Designing a Minibinder Against a DUF7508 Domain-Containing Protein

The surface to be covered is mixed: basic side chains surround an exposed methionine, with a tryptophan, a histidine and a serine close by. It belongs to a DUF7508 domain-containing protein from the TACK group of archaea, and the binder is an 88-residue minibinder built from helices and one long loop. In this document, structures and binding effects alike are inferred by computation, not observed in experiments.

Target sequence: MLNRDNTWSDWLDFNEETISKIPQSAGVYMMHASMKILFIGGSENIKKSIQEKEKEPCISKATRVRYMQTGSYEQVSEDLIKDYQDRHEGNIPQCMSVG

Starting binder sequence: QKLSREQIERIADKYPKEIQEAVEDAKKSGGDADENFDILVLEPEGFDASEFQELAKYFKEVIKQLAKEGKNKNLKRAFIEFMRKLIQ

Structure prediction before any mutation:
């Protein structure tokens, strides 16, 4: 698996083996299940962040994850969420709604 | 621009699990595709924005049709066939 800064990884299986290979770097990530993007996140340490999110009941239902290494993770994650909202009538991904 | 046959076949080849999961979800919902489907999941490489928008337009309808037919023989071929019919 070859991942470069500002390039999305392929969609990877959302399991412990994949997460163990995710770099401890700044970046953004997404999880999906059944063609539905459940969560979009950004962190200065995406591996740690994904490990923490994997434990949340909503996000734990995801089957796929992908990530992009970027130092601009705050702005990039904000843009990704806005792009999602543009496709979904202003709604945010379902696992980001703290209901 | 319209999706080509080759682009449709590439999607069917690259995302068989995603298509199957989407069809199974739609079957559980009485044949309706979930409104939260996100075509970004497919991220078809080599598609321009117009082609991607056309994919988004028809993908949900094809999943809905596949779920209603209940056929399990060759989901890949059926997906390609229905996509091509709708794009024409």
């Amino acid at each position: 698996m070859l991942n470069r800064d500002n390039t999305w990884s392929d969609w990877l299986d959302f399991n412990e083996e994949t997460i163990s290979k995710i770099p401890q770097s700044a970046g953004v990530y997404m999880m999906h299940a059944s063609m539905k993007i459940l969560f979009i996140g950004g962190s200065e340490n995406i591996k740690k962040s994904i490990q923490e999110k994997e434990k949340e009941p909503c996000i734990s239902k995801a089957t796929r994850v992908r990530y992009m290494q970027t130092g601009s993770y705050e702005q990039v994650s904000e843009d990704l969420i806005k792009d999602y909202q543009d496709r979904h009538e202003g709604n945010i991904p379902q696992c980001m709604s703290v209901g | 621009q319209k999706l080509s046959r080759e682009q449709i076949e590439r999607i069917a080849d690259k995302y068989p699990k995603e298509i199957q999961e989407a069809v199974e979800d739609a079957k559980k919902s009485g044949g309706d595709a979930d409104e939260n489907f996100d075509i970004l999941v497919l991220e078809p490489e080599g598609f321009d924005a117009s082609e991607f928008q056309e994919l988004a337009k028809y993908f949900k309808e094809v999943i809905k049709q596949l779920a209603k037919e209940g056929k399990n023989k060759n989901l890949k071929r059926a997906f390609i066939e229905f996509m091509r019919k709708l794009i024409q």

On the target, the basic residues are K36, R64, R66 and R87, the methionine is M35, and W11, H32 and S34 lie near it. In the starting model, helix 2 of the binder brings E18 to H32, M35 and R64, with a salt bridge to R64. E21 rests on S34 and D25 hydrogen-bonds to it, while K17 sits near R64 with the same charge. In the binder's loop, D34 forms a salt bridge with K36, N36 lies against K36, and F37 covers M35. D38 does the most: it shares a backbone-to-backbone hydrogen bond with M35, touches I37, Y84 and R87, pairs its charge with R87 and hydrogen-bonds to H88. Each round below mutates the working design, meaning the best design so far.

1. Problem: Round 1 combines D25→L in helix 2, D38→R in the loop and V41→Y in helix 3. What happens when two acids go and one becomes a base? Solution: The variant is expected to be a far weaker binder, so the starting design remains the working design. D25 had hydrogen-bonded to S34, D38 had held M35, R87 and H88, and V41 had no steady contact. The variant's placement is too uncertain to read new contacts. A likely factor is that arginine at 38 repels the target's R87 where aspartate attracted it.

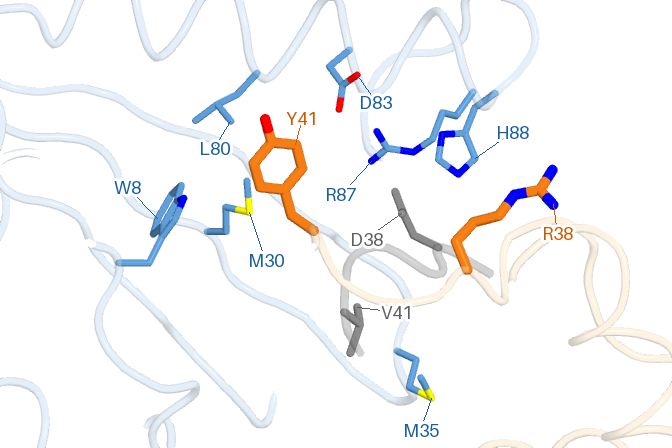
Close-up of D38→R and V41→Y near target residues W8, M30, M35, L80, D83, R87 and H88, with the old side chain gray, the new one orange and the target's residues blue. Throughout, dashed lines are the polar contacts of just the one model drawn; some don't hold up in repeat predictions, and the text doesn't count them.

2. Problem: Does lysine suit position 38? Round 2 makes D38→K alongside E35→R in the same loop and V41→L in helix 3. Solution: Predicted affinity decreases greatly, and the working design is unchanged. Only D38 had steady contacts beforehand, including the salt bridge with R87. No trustworthy pose emerges for the variant. Like charges again offer a plausible reason, though the three mutations cannot be separated.

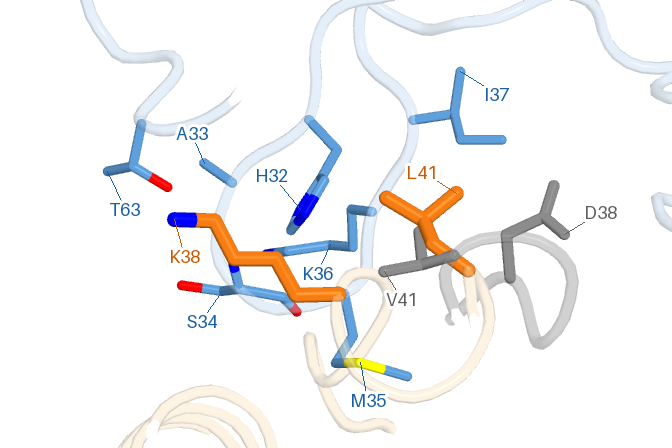
Close-up of D38→K and V41→L, laid onto the earlier design's pose, with target residues H32, A33, S34, M35, K36, I37 and T63.

3. Problem: Round 3 adds a hydroxyl to two aromatic rings, F37→Y in the loop and F59→Y in helix 4, and trims helix 3 with V41→G. Can the interface accept this? Solution: The trio is predicted to be deleterious, by a plain margin, and is not carried forward. F37 had covered M35, F59 had only grazed it, and V41 had made no steady contact. The new contacts cannot be read with confidence. Perhaps the added polarity suits the greasy M35 poorly, but glycine may also loosen the helix.

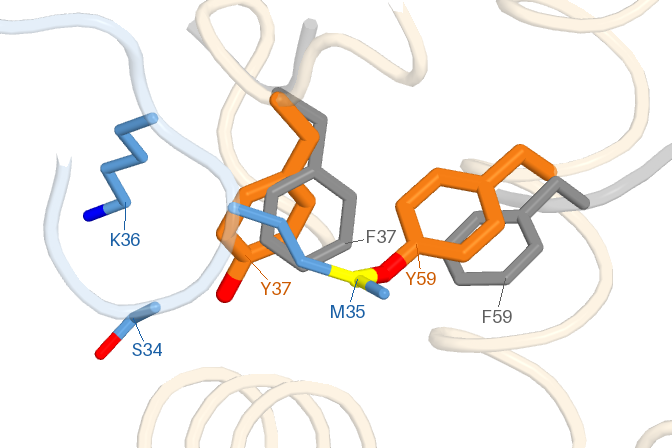
Close-up of F37→Y and F59→Y beside target residues S34, M35 and K36.

4. Problem: Two loop mutations make up round 4: D34→E, which lengthens an acid, and F37→S, which replaces a ring with a small polar group. How does the pair fare? Solution: It underperforms in silico by a large margin, leaving the working design in place. D34 had paired with K36 and F37 had lain against M35; the variant has no dependable pose. Since glutamate keeps the negative charge, the lost hydrophobic bulk at 37 is the easier suspect, but the pair does not prove it.

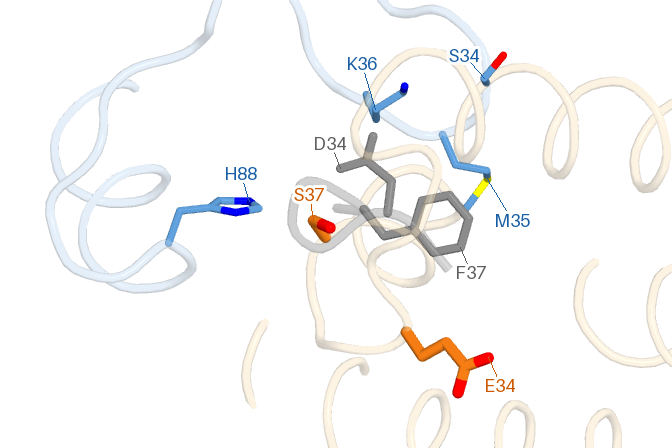
Close-up of F37→S and D34→E, laid onto the earlier design's pose, with target residues S34, M35, K36 and H88.

5. Problem: Round 5 is conservative: E35→D in the loop, L42→I in helix 3 and F59→I in helix 4. Do such small changes register? Solution: They are predicted to be neutral, and the working design stays. D35 now grazes H88, and I42, like L42 before it, has no steady contact. F59's slight touch on M35 disappears, while the binder's unmutated I19 comes to rest on M35. One hydrophobic contact may stand in for the other.

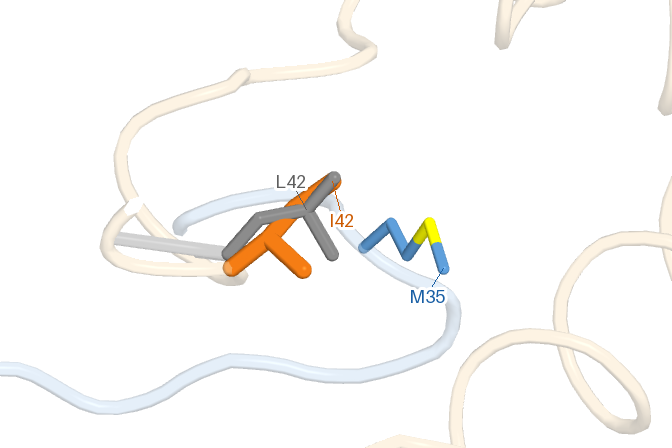
Close-up of L42→I near target residue M35.

6. Problem: What if large aromatic rings enter at several places? Round 6 makes D38→W in the loop with L42→W and E43→Y in helix 3. Solution: The variant is expected to be a much weaker binder and is set aside. D38's contacts with M35, R87 and H88 were extensive; E43 had only brushed R66, and L42 had no steady contact. The new pose is unreliable. Tryptophan is bulky and lacks the charge that paired with R87, which probably contributes.

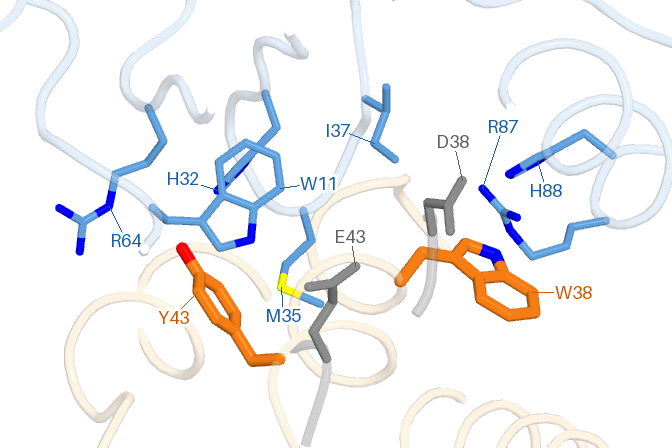
Close-up of D38→W and E43→Y, laid onto the earlier design's pose, with target residues W11, H32, M35, I37, R64, R87 and H88.

7. Problem: Round 7 tries a smaller ring at the same loop position, D38→F, together with V41→Y in helix 3. Is phenylalanine tolerated? Solution: Predicted affinity again falls far, so neither mutation is kept. The aspartate had paired with R87 and hydrogen-bonded to H88, whereas V41 had no steady contact. No confident placement shows what replaces them. Phenylalanine cannot supply a negative charge for R87, a reasonable partial explanation.

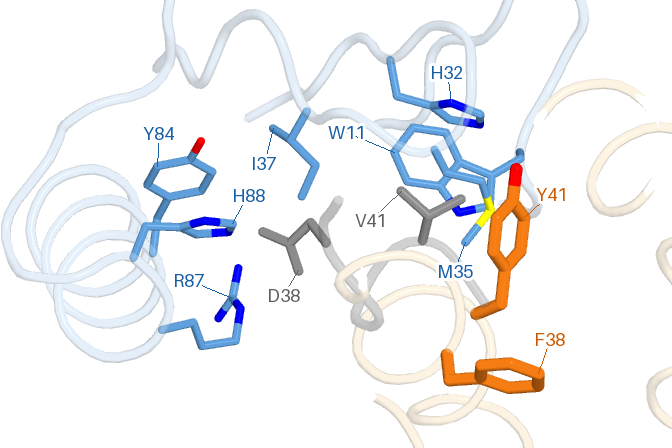
Close-up of D38→F and V41→Y, laid onto the earlier design's pose, with target residues W11, H32, M35, I37, Y84, R87 and H88.

8. Problem: In round 8, helix 2 receives two tyrosines, K17→Y and E21→Y, and helix 3 receives L40→Q. Does the exchange pay? Solution: It is predicted to be neutral, and the working design does not change. Y17 makes no steady contact where K17 had faced the like-charged R64; Y21 still rests on S34; Q40 newly lies against R87. Elsewhere A22 reaches M35 and V41 reaches W11, but D25 loses its hydrogen bond to S34 and D38 its contact with Y84. The gains and losses may roughly cancel.

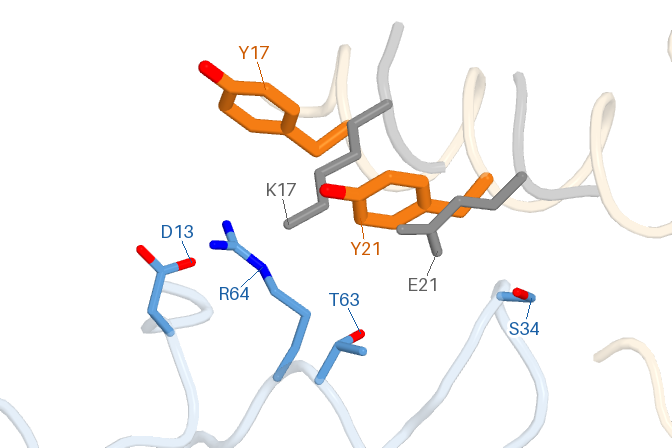
Close-up of E21→Y and K17→Y near target residues D13, S34, T63 and R64.

9. Problem: Round 9 removes three acids from helix 2 at once: E18→M, E21→N and D25→Q. Can neutral side chains do their work? Solution: The variant underperforms in silico by a wide margin and is dropped. E18 had contacted H32 and M35 and formed a salt bridge with R64, while E21 and D25 had both met S34. The variant's contacts cannot be trusted. Stripping negative charge from a helix that faces basic residues is a likely cause, though no single mutation can be blamed.

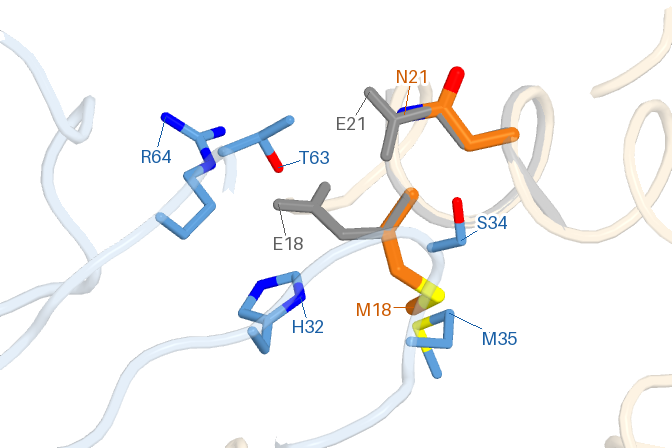
Close-up of E18→M and E21→N, laid onto the earlier design's pose, with target residues H32, S34, M35, T63 and R64.

10. Problem: Does acid length matter in helix 2? Round 10 makes E18→D and D25→E, plus R84→L in helix 5. Solution: The combination is predicted to be neutral, and the working design stands. D18 keeps the salt bridge with R64 and the contacts with H32 and M35. E25 gives up the hydrogen bond to S34 for a salt bridge with K36, and position 84 has no steady contact either way. Keeping both negative charges plausibly preserves binding.

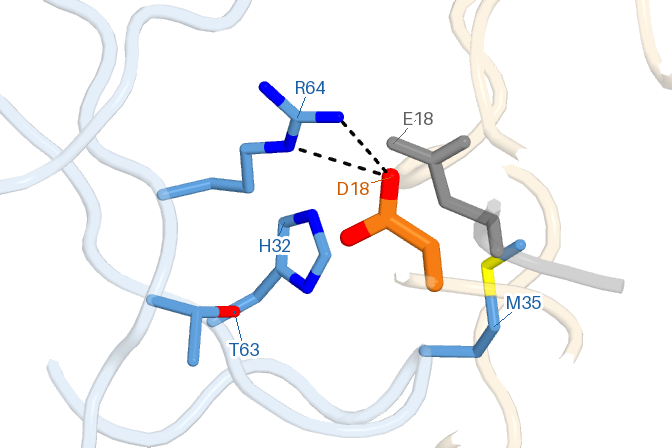
Close-up of E18→D near target residues H32, M35, T63 and R64.

11. Problem: Three neighboring loop residues change in round 11: D34→E, E35→M and F37→R. What does the loop tolerate? Solution: The trio is expected to be a far weaker binder and is not carried forward. D34 had bridged to K36, F37 had covered M35, and E35 had no steady contact; the new pose is unclear. Arginine at 37 puts a positive charge near K36 and removes a ring from M35, which may explain part of the loss.

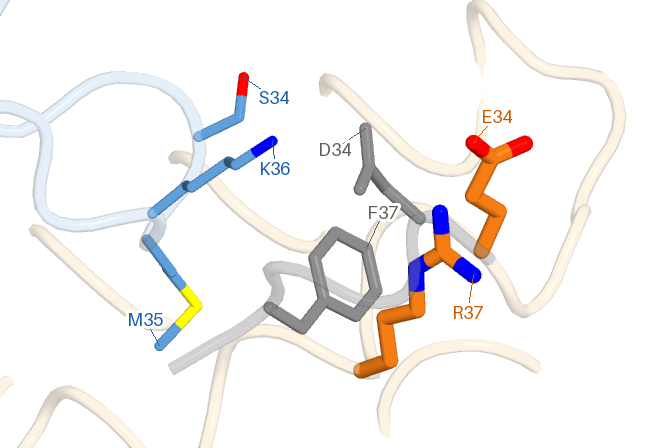
Close-up of F37→R and D34→E near target residues S34, M35 and K36.

12. Problem: Round 12 joins R5→E in helix 1 with K17→R and A22→L in helix 2. Does extra bulk in helix 2 help? Solution: The variant outperforms the working design in silico by a large margin and replaces it, all three mutations included. L22 now lies against S34 and M35, where A22 had no steady contact. R17 grazes T63, E5 touches nothing, and E21 gains a hydrogen bond to S34. D25's bond to S34 and D38's contact with Y84 are lost. Leucine's larger hydrophobic surface beside M35 is the most visible gain, but the round does not isolate it.

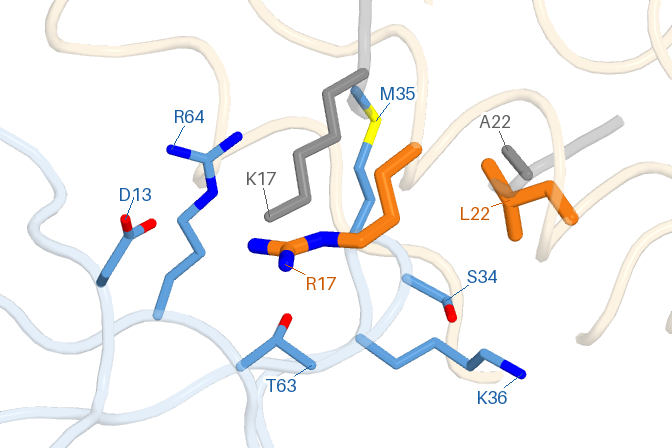
Close-up of A22→L and K17→R near target residues D13, S34, M35, K36, T63 and R64.

13. Problem: In round 13, helix 3 takes L40→S and V41→I, and helix 4 takes Q53→K. Is a polar residue next to a slightly larger greasy one an improvement? Solution: Predicted affinity increases plainly, and the variant becomes the working design. L40 had touched I37 and R87; S40 keeps R87 and adds a hydrogen bond to it. I41 retains V41's backbone hydrogen bond to W11 and its contacts with W11, H32 and M35, and extends to K36 and I37. Position 53 makes no steady contact. Isoleucine's extra bulk plausibly helps, with serine's polarity a second candidate.

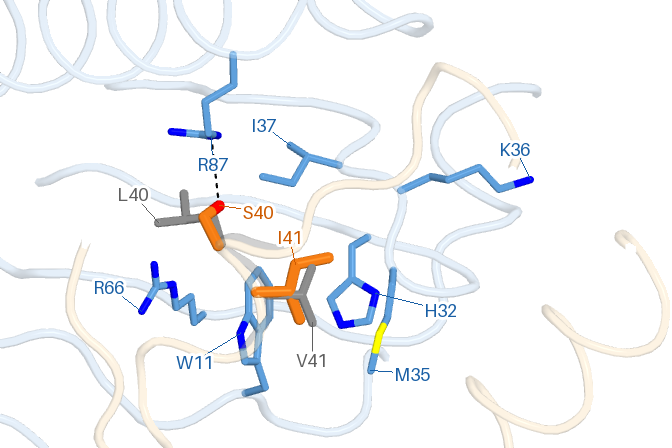
Close-up of V41→I and L40→S near target residues W11, H32, M35, K36, I37, R66 and R87.

14. Problem: Round 14 places E18→W in helix 2, E35→H in the loop and I41→L in helix 3. Can a broad ring replace an acid at 18? Solution: The variant is predicted to be strongly deleterious, so the working design holds. W18 touches W11, H32, M35 and R64 but loses E18's salt bridge with R64, which E21 takes up while losing its bond to S34. L41 drops the backbone bond to W11 and the contact with K36. H35, like E35, merely grazes H88. K14's backbone bond to R64 and Y15's contact with M35 also vanish. More ring contact apparently does not repay this rearrangement.

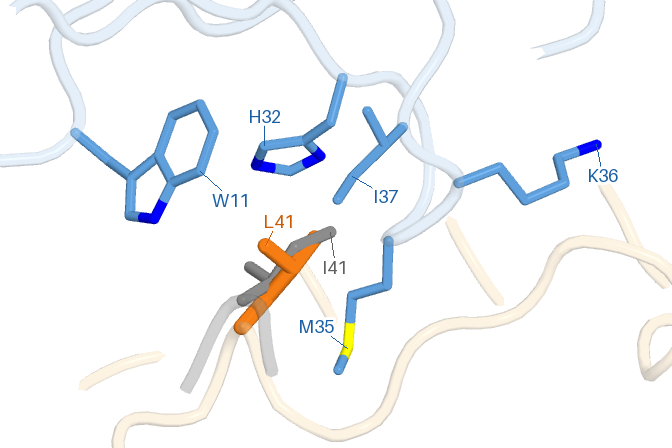
Close-up of I41→L near target residues W11, H32, M35, K36 and I37.

15. Problem: A short side chain enters helix 2 and an acid enters the loop in round 15: E18→S and N36→D. Which matters more, reach or charge? Solution: The pair is expected to bind far more weakly and is rejected, without settling that question. S18 keeps only M35, losing H32, S34 and the salt bridge with R64. D36 still touches K36 but loses N36's hydrogen bond to Q94, and K14's backbone bond to R64 goes too. Serine is small and uncharged, so it cannot replace glutamate's pairing with R64.

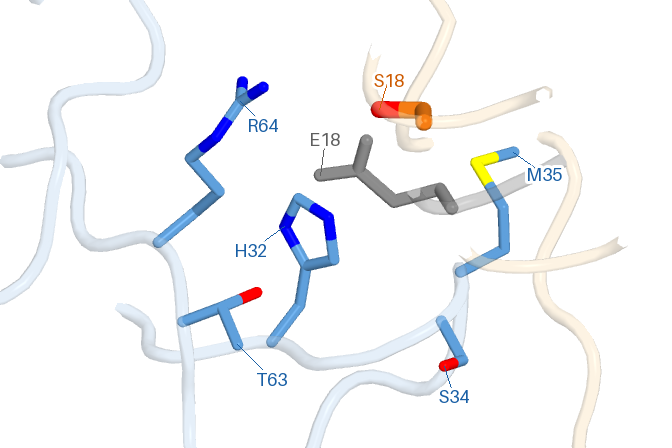
Close-up of E18→S near target residues H32, S34, M35, T63 and R64.

16. Problem: Round 16 changes two adjacent helix 2 residues, E24→Q and D25→E. Does either matter if the charge at 25 is kept? Solution: Together they are predicted to be beneficial, by a plain margin, and both enter the working design. By this stage D25 already forms a salt bridge with K36, and E25 keeps it. Position 24 has no steady contact before or after. The contacts therefore do not explain the improvement.

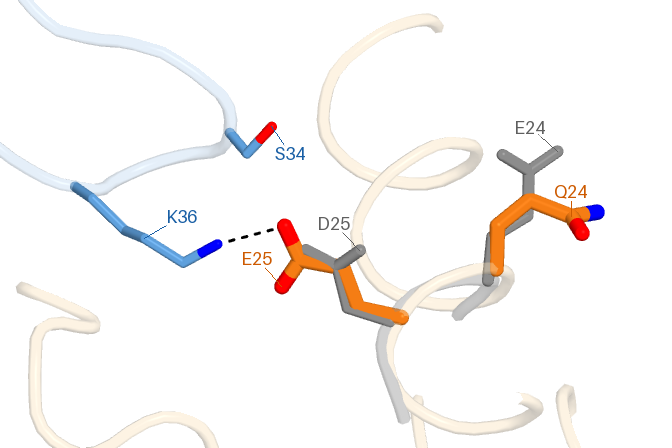
Close-up of D25→E and E24→Q near target residues S34 and K36.

17. Problem: Round 17 returns to E18→S and N36→D, now in the new background and with A49→K in helix 4. Does the added lysine alter the picture? Solution: Predicted affinity drops sharply, and the working design is kept. S18 retains M35 but loses H32, S34 and the R64 salt bridge. D36 contacts K36 as N36 did, and K49 touches nothing steadily. R17's contact with T63 and K14's backbone bond to R64 disappear. The missing charge at 18 is again a sensible suspect.

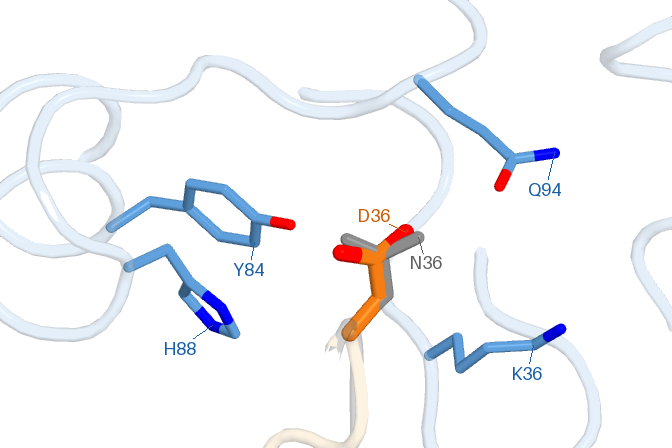
Close-up of N36→D near target residues K36, Y84, H88 and Q94.

18. Problem: How much do a long base and an aromatic ring contribute? Round 18 makes R17→I in helix 2 and F37→L in the loop. Solution: The double mutant is expected to be a much weaker binder, so it is not adopted. I17 loses R17's contact with T63, while L37 still covers M35. Leucine is hydrophobic but not aromatic, which may matter; even so, the contacts account poorly for so large a drop.

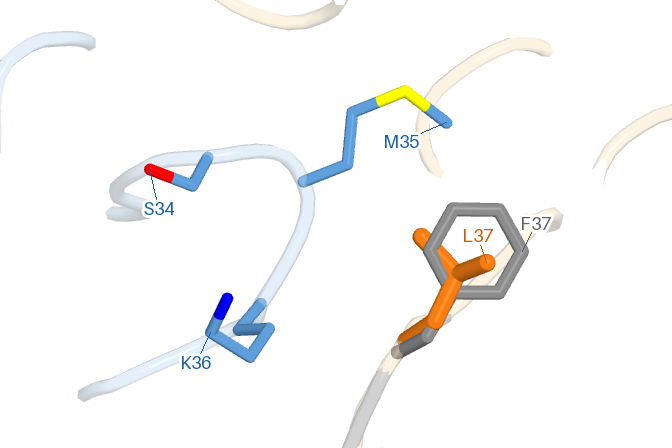
Close-up of F37→L near target residues S34, M35 and K36.

19. Problem: Round 19 again pairs E18→S with N36→D, this time adding F52→K in helix 4. What follows when a hydrophobic residue away from the interface becomes charged? Solution: The variant underperforms in silico by a large margin, and the working design survives. E18 had held H32, S34, M35 and R64, N36 had touched K36, and F52 had no steady target contact. No reliable pose shows their replacements. Losing glutamate's charge near R64 fits the result, but lysine at 52 could also disturb the binder's own packing.

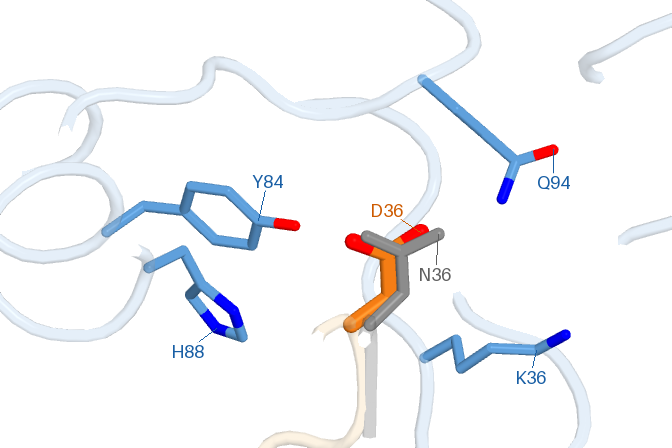
Close-up of N36→D near target residues K36, Y84, H88 and Q94.

The best design overall is the one from round 16, predicted to be a far stronger binder than the start. It carries R5→E, K17→R, A22→L, E24→Q, D25→E, L40→S, V41→I and Q53→K.

Final binder sequence: QKLSEEQIERIADKYPREIQELVQEAKKSGGDADENFDISILEPEGFDASEFKELAKYFKEVIKQLAKEGKNKNLKRAFIEFMRKLIQ

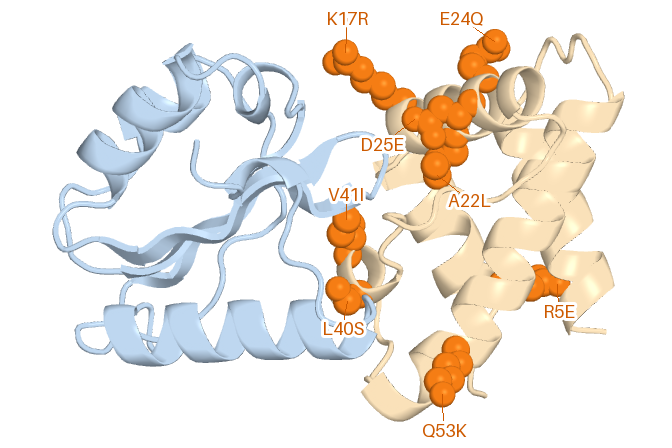
The whole final complex, with the target pale blue, the binder pale orange and the side chains that differ from the start shown as orange spheres.

What does this target want from a binder? The predictions favor acids facing its basic residues. Position 18 calls for a negative charge near R64: aspartate is tolerated in a neutral round, while methionine, tryptophan and serine appear only in much weaker variants, always with other mutations. Position 25 suits glutamate, which pairs with K36. At 38, aspartate serves M35, R87 and H88 together, and every round that replaces it, whether with a base or a ring, is predicted to fail badly. Aspartate at 34 also pairs with K36; glutamate there is tried only alongside changes at 37, so its own effect is unknown.

Around M35 the predictions favor hydrophobic side chains: leucine at 22, isoleucine at 41 and phenylalanine at 37. Tyrosine, serine, arginine and leucine at 37 all occur in weaker variants, though never alone. Position 40 accepts polar residues beside R87, with serine in an improved round and glutamine in a neutral one. At 17, arginine belongs to the best design and isoleucine to a much weaker one, but the contacts offer little explanation. The main things to avoid are positive charge or bulky rings at 38, loss of the acid at 18, and loss of the aromatic ring at 37. Because mutations came in groups, these remain modelled preferences, not proven rules.